The site on this OmpA-like domain-containing protein from Weeksellaceae posed a mixed chemical problem. Aromatic side chains lay among lysines, an arginine and acidic residues, so a binder had to cover nonpolar surface while accommodating the charges around it.

Target sequence: MPPLKDQWYNFDNVNFKMGSTNQLEAGSAEQVANLVAILKAYPDAKIKIGGYTDKTGDAAVNKEISQKRADFIKGELAKAGVGAQVVSAEGYGSEFAKVPAEASDEERAADRKMAVRFTK

Starting antibody Fv: VH: QVQLVQSGAEVKKPGASVKLSCKASGFTSRRDAISWVRQAPGQGLEWMGEILLYYGSANYAQKFQGRVTITADTSTSTAYMELSSLRSEDTAVYYCARENGGSGGFPSSGDASYLDSWGQGTLVTVSS VL: DIQMTQSPSSLSASVGDKVTITCHASQGIYEALAWYQQKPGKAPKPLIYAADILASGVPSRFSGGGSGADYTLTISSLQPEDFATYYCQQSINNRLTFGQGTKVEIK

Modelled complex:
């Protein structure tokens, strides 16, 4: 079934190792492979990639880390031959985080993610 | 369905405080907030701040930091906004509104907040 | 705080006209932009969120667009009920700011 325009897909458990912008945890690699399979199945589909942090830490550092992570995912898609389907890769840092910095790490995990939006 | 019912009009003297209430129903997400927005006569909309009901966490516009306090009583689903040291330029209609925080879905703009349901507004008049 | 500047401040138009209102942010806002319609004595009503997604129940003659710092609201064929004041609003960092409004009047 083709992806719907303006549908967002959250990459559950797309995690980088602590402090890394280029090393994924094993569950995260599977999610990237799933995205590759979808993009190969629907070659006219286009996506935007977004990177997100929770509210802890320095805002400027969070922005930079999330951008590098978005760029890394874009790079992995390009290696798999689907890079032309990526319209943009943007890091938002904590600019869209909702859970307060004072909340538990488990609650803040909802804001730490990589996501894609199908634009076509 | 979301409904927000606000307390009635207030008349205050300069230097006083006012505390307004906003009773909410139909909220379904712990990521939703209640925002307070005011509008002076003939003027535009001005965001004052928000509170996340589940977390009790408030954020304020820089202009109002130090004068506004937003609180919530989750047992009655009611948010409160208190504005202190009132001046004549605080004369306005004060709205509460649900800030849609999404279902935890998505960005780039998918978690972008917007005010999808508004209360009826409360007129606060500050005059000597 | 992010400043939102609307153009024009007011306009006159006839029923059936195409109307375009622009909104400029003082920095990029990643399409985190909403549009509201407000009639005198009433609370604002959401029209558009996420720059180009119609809110529930909004007629298809309304559309939004833009990216970066520049956004538009378009009414493809103005109807009598569309004479109102329109506001844009951004929501980066959980700090909302509104444009100053655009009043659309009957010509």
């Amino acid at each position: 079934m083709p992806p719907l325009k303006d549908q967002w897909y959250n990459f559950d458990n797309v995690n980088f190792k602590m402090g890394s912008t280029n090393q994924l945890e094993a569950g995260s690699a599977e999610q990237v492979a799933n995205l590759v399979a979808i993009l190969k199945a629907y070659p006219d589909a286009k996506i935007k990639i977004g990177g997100y942090t929770d509210k802890t830490g320095d805002a400027a550092v969070n922005k930079e880390i999330s951008q590098k992570r978005a760029d890394f995912i874009k790079g992995e898609l390009a290696k798999a031959g689907v890079g032309a389907q990526v319209v943009s890769a943007e890091g938002y840092g904590s600019e869209f985080a909702k859970v307060p910095a004072e909340a538990s790490d488990e609650e803040r995990a909802a804001d730490r993610k990589m996501a894609v939006r199908f634009t076509k | 369905q979301v409904q927000l019912v606000q307390s009635g009009a207030e008349v205050k003297k300069p230097g006083a405080s006012v505390k307004l209430s906003c009773k909410a129903s139909g909220f379904t997400s712990r990521r939703d907030a209640i925002s307070w927005v005011r509008q002076a006569p003939g003027q535009g909309l001005e965001w004052m701040g928000e509170i996340l009901l589940y977390y009790g966490s408030a954020n304020y516009a820089q202009k109002f930091q130090g004068r506004v306090t937003i609180t919530a009583d989750t047992s009655t689903s009611t948010a409160y906004m208190e504005l202190s040291s009132l001046r004549s330029e605080d004369t306005a209609v004060y709205y509460c509104a649900r800030e849609n925080g999404g279902s935890g879905g998505f960005p780039s703009s998918g978690d972008a907040s917007y005010l999808d349901s508004w209360g009826q507004g409360t007129l606060v008049t500050v005059s000597s | 705080d992010i400043q939102m500047t609307q153009s024009p401040s007011s306009l006159s138009a006839s029923v059936g006209d195409k109307v375009t209102i622009t909104c400029h942010a003082s920095q990029g806002i990643y399409e985190a932009l909403a549009w509201y319609q407000q009639k005198p004595g009433k609370a604002p009503k959401p029209l558009i969120y996420a720059a180009d997604i119609l809110a529930s129940g909004v007629p298809s003659r309304f559309s939004g667009g833009g990216s970066g710092a520049d956004y538009t609201l378009t009414i493809s064929s103005l109807q009598p009920e569309d004479f109102a004041t329109y506001y844009c609003q951004q929501s980066i960092n959980n700090r909302l700011t509104f444009g100053q409004g655009t009043k659309v009047e009957i010509k």

Every complex here was modelled, and every binding outcome was a prediction from those models, not a measurement. HC and LC mark the binder's heavy and light chains, and residues without either prefix belong to the target. Numbering is sequential along each chain.

Initially, HC CDR3 lay against Trp8, Tyr52 and Ala115, while the LC covered the loop around Glu95 and Phe96. Each variant was made from the best design so far, called the parent.

## Variant 1: LC 30 and 92

With methionine in place of LC Tyr30 and serine in place of LC Ile92, the modelled interface was plausibly far less stable. The CDR1 tyrosine had hydrogen-bonded to Lys63 and rested against Glu90, Tyr92, Glu95 and Phe96, while the CDR3 isoleucine also met Phe96. No reliable pose emerged, so lost nonpolar cover was only a possible explanation. The parent stayed.

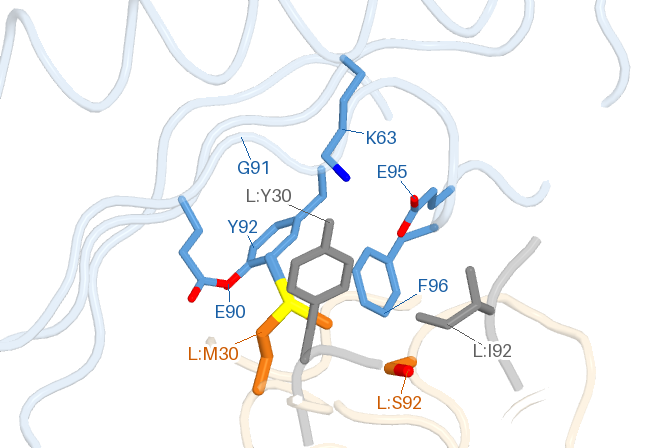
Methionine at LC 30 and serine at LC 92 are shown near Lys63, Glu95 and Phe96, with old side chains gray, new ones orange and target residues blue. The close-ups each come from a single predicted structure, whose polar contacts are dashed; some don't hold up in repeat predictions, and the text doesn't count them.

## Variant 2: LC 30 and 93

Arginine in place of LC Tyr30, with isoleucine in place of LC Asn93, was predicted to be strongly unfavorable. The asparagine had lain against Glu95, their backbones hydrogen-bonded. Again the binder could not be placed with confidence, and neither substitution could be blamed alone. Both were dropped.

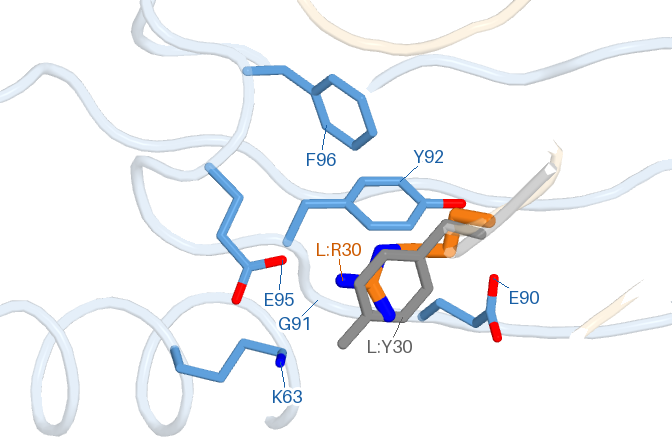
Arginine at LC 30 is overlaid on the parent's pose beside Lys63, Glu90, Tyr92 and Phe96.

## Variant 3: HC 104 and LC 30

Phenylalanine in place of HC Gly104, with lysine in place of LC Tyr30, hindered predicted binding. The glycine had grazed Lys113, whereas the phenylalanine reached Ala110. The lysine formed a salt bridge with Glu95 and still met Tyr92, but it gave up Glu90 and Phe96 and brought positive charge near Lys63. An ion pair was probably poor compensation for the ring, and the parent stood.

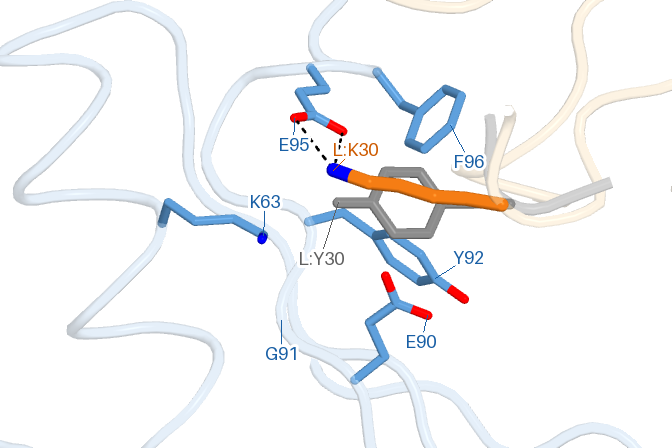
Lysine at LC 30 is shown with Lys63, Tyr92, Glu95 and Phe96.

## Variant 4: HC 109

The computed affinity with threonine in place of HC Ser109 roughly equalled the parent's. This CDR3 serine had only brushed Trp8 and Arg117. Threonine, one methyl group larger, settled against Trp8, apparently too small a gain to matter, and was not kept.

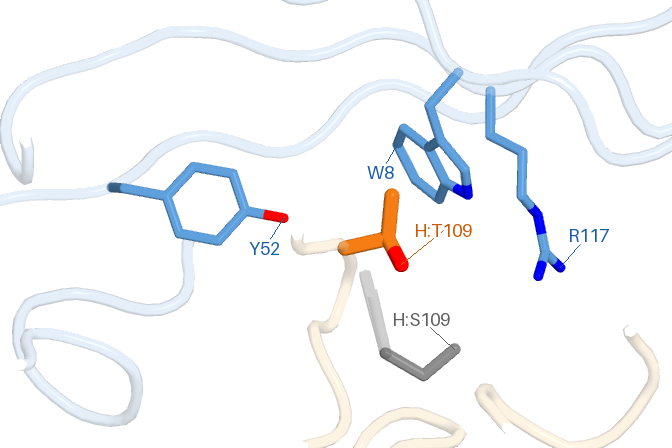
Threonine at HC 109 is shown with Trp8, Tyr52 and Arg117.

## Variant 5: HC 52 and 105

As for tryptophan in place of HC Leu52 and tyrosine in place of HC Gly105, that variant was predicted to bind far worse. The CDR2 leucine had been at the fringe of Lys98, and the CDR3 glycine at the fringe of Lys113. Added bulk might have caused crowding, but there was no dependable pose to check. The pair was discarded.

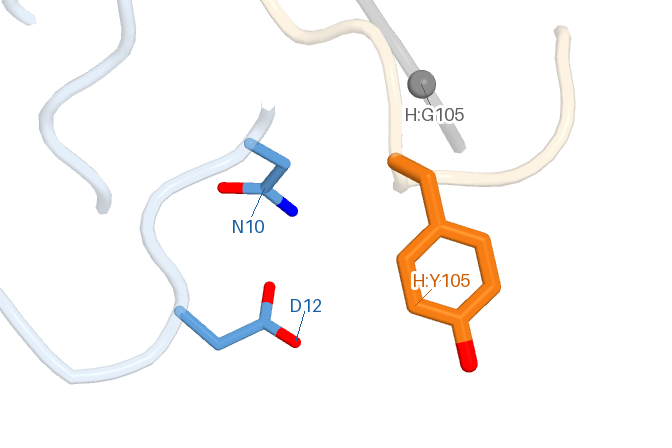
Tyrosine at HC 105 is shown with Asn10 and Asp12.

## Variant 6: HC 112

Predicted binding with tyrosine in place of HC Ala112 was, tentatively, unchanged. The CDR3 alanine had skimmed Phe96, whereas the new ring leaned on Trp8. Meanwhile HC Ser57 lost Pro100, perhaps cancelling the gain. The parent remained.

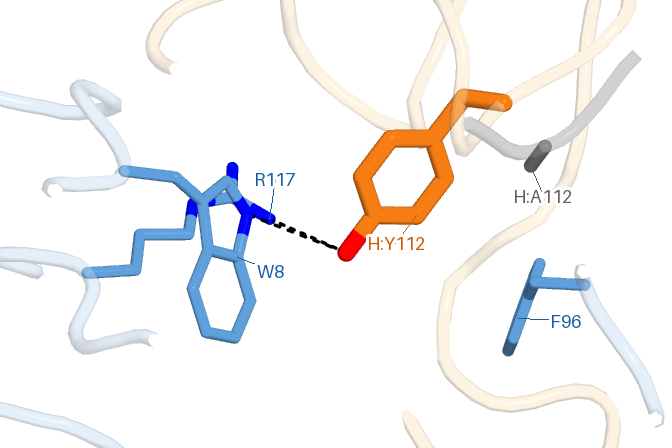
Tyrosine at HC 112 is shown with Trp8, Phe96 and Arg117.

## Variant 7: HC 30 and 104

With lysine in place of HC Arg30 and phenylalanine in place of HC Gly104, the modelled interface was plausibly as stable as before. The CDR1 lysine paired with Glu107, where arginine had had no lasting partner, and the phenylalanine merely grazed Asn10. Neither was kept, but tolerance of the ring here pointed toward the LC substitution as the trouble in variant 3.

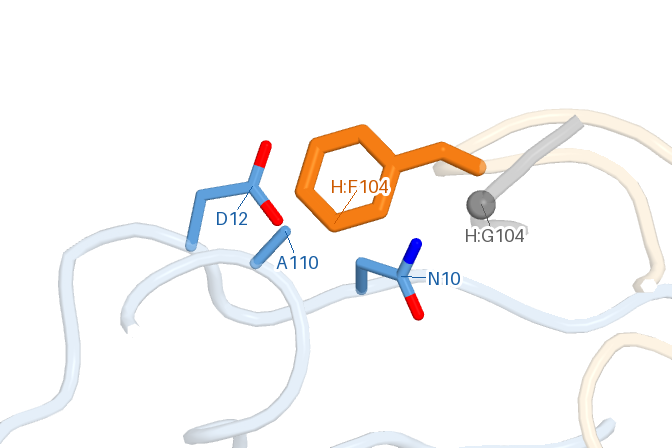
Phenylalanine at HC 104 is shown with Asn10, Asp12 and Ala110.

## Variant 8: LC 27 and 92

Arginine in place of LC Gln27, with valine in place of LC Ile92, was predicted to be favorable. The CDR1 glutamine had made no persistent contact, but arginine formed a salt bridge with Glu95. Valine retained Phe96 and also met Glu95, and LC Asn94 gained packing against Lys98. Pairing the acid while preserving nonpolar cover probably helped, though the contributions could not be separated. This became the parent.

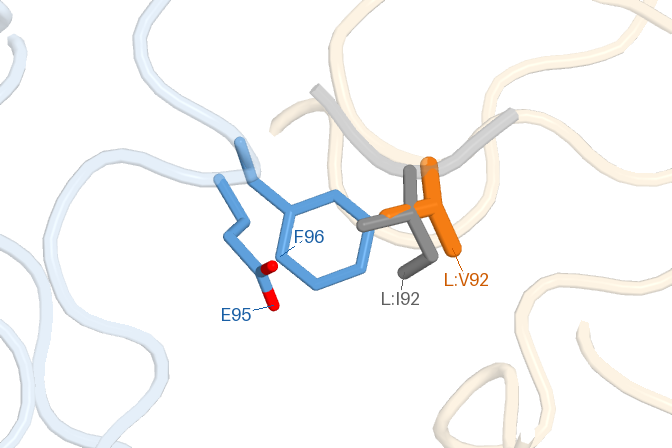
Valine at LC 92 is shown with Glu95 and Phe96.

## Variant 9: HC 108

For this binder, aspartate in place of HC Ser108 helped predicted binding. The CDR3 serine had rested on Trp8. Aspartate instead lay against Lys48 and formed salt bridges with both Lys48 and Arg117, while HC Pro107 gained Tyr92. A carboxylate between these basic strand residues apparently outweighed the loss of the bridge from LC Asp52 to Arg117. It was carried forward.

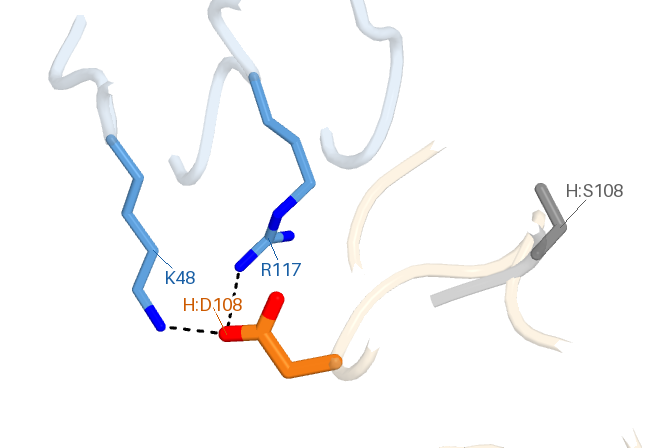
Aspartate at HC 108 is shown with Lys48 and Arg117, the old binder overlaid on the new pose.

## Variant 10: HC 105 and LC 53

The expected affinity with tyrosine in place of HC Gly105 and asparagine in place of LC Ile53 about matched the parent's. Unlike the glycine, the tyrosine lay firmly against Trp8, Asn10, Lys113 and Ala115, and it hydrogen-bonded to Asn10. The LC CDR2 substitution gave up a faint contact with Asp6, and HC Asp108 lost its packing against Lys48. The contacts did not explain why so much new surface bought nothing. The parent stayed, though the result cast suspicion on the tryptophan in variant 5.

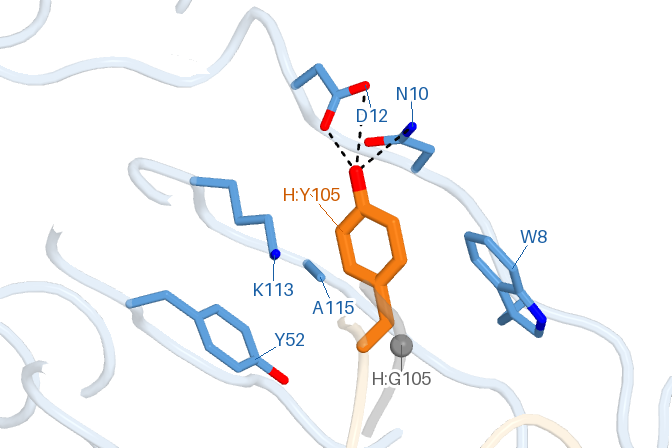
Tyrosine at HC 105 is shown with Trp8, Asn10, Lys113 and Ala115.

## Variant 11: HC 110 and 115

With lysine in place of HC Gly110 and isoleucine in place of HC Leu115, predicted binding tentatively improved. Neither original CDR3 residue had engaged the target consistently, and neither did the isoleucine. The lysine just reached Asp6, so a loose electrostatic attraction or altered loop shape was conceivable, but the contacts left the gain unexplained. Both substitutions entered the parent.

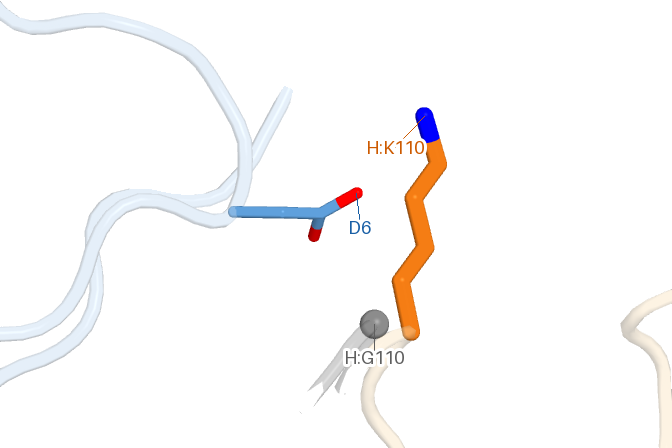
Lysine at HC 110 is shown with Asp6.

## Variant 12: HC 106

With asparagine in place of HC Phe106, the modelled interface was plausibly far less stable. The ring, initially against Trp8 alone, had by now nestled among Trp8, Lys48, Ile49, Gly50, Tyr92, Ala115, Val116 and Arg117. Asparagine met Trp8 and Tyr52 and hydrogen-bonded to Lys113, but a small polar amide presumably could not fill that space. Contacts gained elsewhere did not rescue it, and phenylalanine stayed.

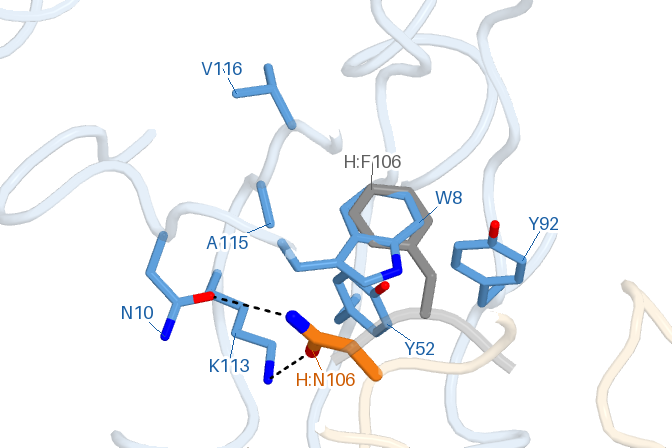
Asparagine at HC 106 is shown with Trp8, Tyr52, Tyr92 and Lys113.

## Variant 13: HC 103

Methionine in place of HC Ser103 had essentially no predicted effect. Both side chains only skimmed Trp8, so the extra length apparently found nothing to bury at this CDR3 position. The parent was retained.

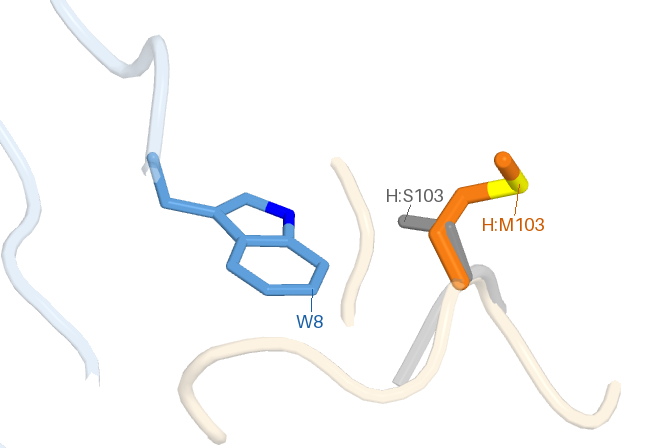
Methionine at HC 103 is shown with Trp8.

## Variant 14: HC 108

Isoleucine in place of HC Asp108 greatly hindered predicted binding. The salt bridges to Lys48 and Arg117 gave way to a glancing contact with Trp8, the pose shifted, and HC Gly104 lost its backbone hydrogen bond to Lys113. Aspartate had now outperformed both serine and isoleucine, suggesting that its charge mattered, and it remained.

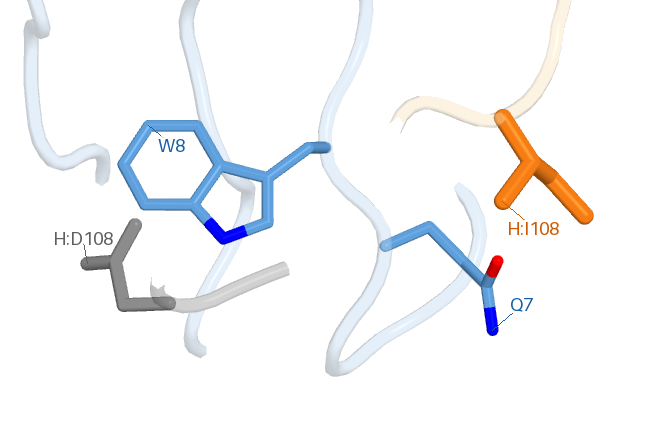
Isoleucine at HC 108 is shown with Gln7 and Trp8, the old binder overlaid on the new pose.

## Variant 15: HC 107

The computed affinity with leucine in place of HC Pro107 trailed the parent's by a wide margin. Proline had sat against Tyr92 and Phe96, whereas leucine hardly reached Trp8. The binder moved, and HC Phe106 lost Lys48, Ile49 and Gly50. Proline's constrained backbone had probably helped seat its neighbor's ring. The parent was kept.

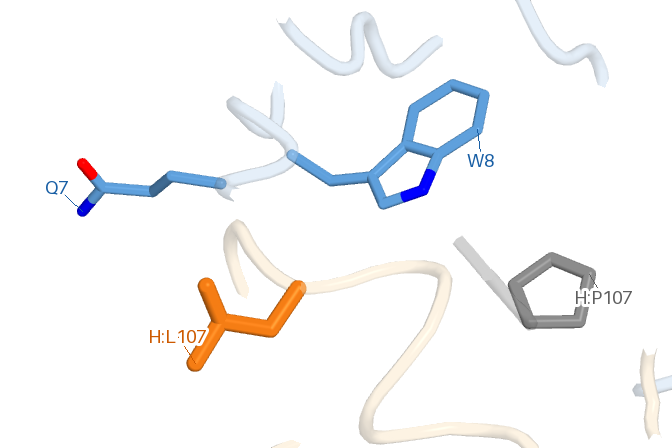
Leucine at HC 107 is shown with Gln7 and Trp8, the old binder overlaid on the new pose.

## What the predictions favored

The best design was variant 11, carrying LC Arg27, LC Val92, HC Asp108, HC Lys110 and HC Ile115. Its interface was confidently modelled, and it was predicted to bind far better than the starting Fv.

Final sequence: VH: QVQLVQSGAEVKKPGASVKLSCKASGFTSRRDAISWVRQAPGQGLEWMGEILLYYGSANYAQKFQGRVTITADTSTSTAYMELSSLRSEDTAVYYCARENGGSGGFPDSKDASYIDSWGQGTLVTVSS VL: DIQMTQSPSSLSASVGDKVTITCHASRGIYEALAWYQQKPGKAPKPLIYAADILASGVPSRFSGGGSGADYTLTISSLQPEDFATYYCQQSVNNRLTFGQGTKVEIK

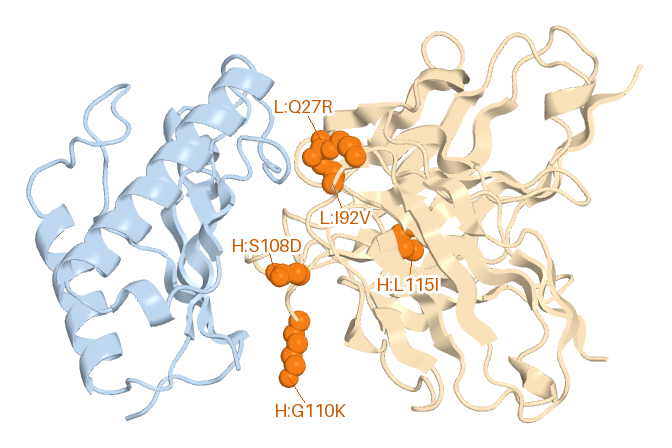
The whole final complex is shown with the target pale blue, the binder pale orange and the substituted side chains as orange spheres.

The predictions favored a compact anchor in HC CDR3: an aromatic ring at HC 106 against the target's strands, proline at HC 107 against Tyr92 and Phe96, and a carboxylate at HC 108 between Lys48 and Arg117. Around Glu95 and Phe96, they favored tyrosine at LC 30 and a positive charge at LC 27 together with a small branched hydrophobe at LC 92, though that evidence came only from paired substitutions. The best design also preserved the hydrogen bonds from LC Asn93 and LC Asn94 to that target loop.

The changes to avoid were a small polar residue at HC 106, loss of the proline at HC 107, a hydrophobe at HC 108 and, probably, loss of the ring at LC 30. Extra packing against Trp8 from neighboring positions brought no predicted benefit.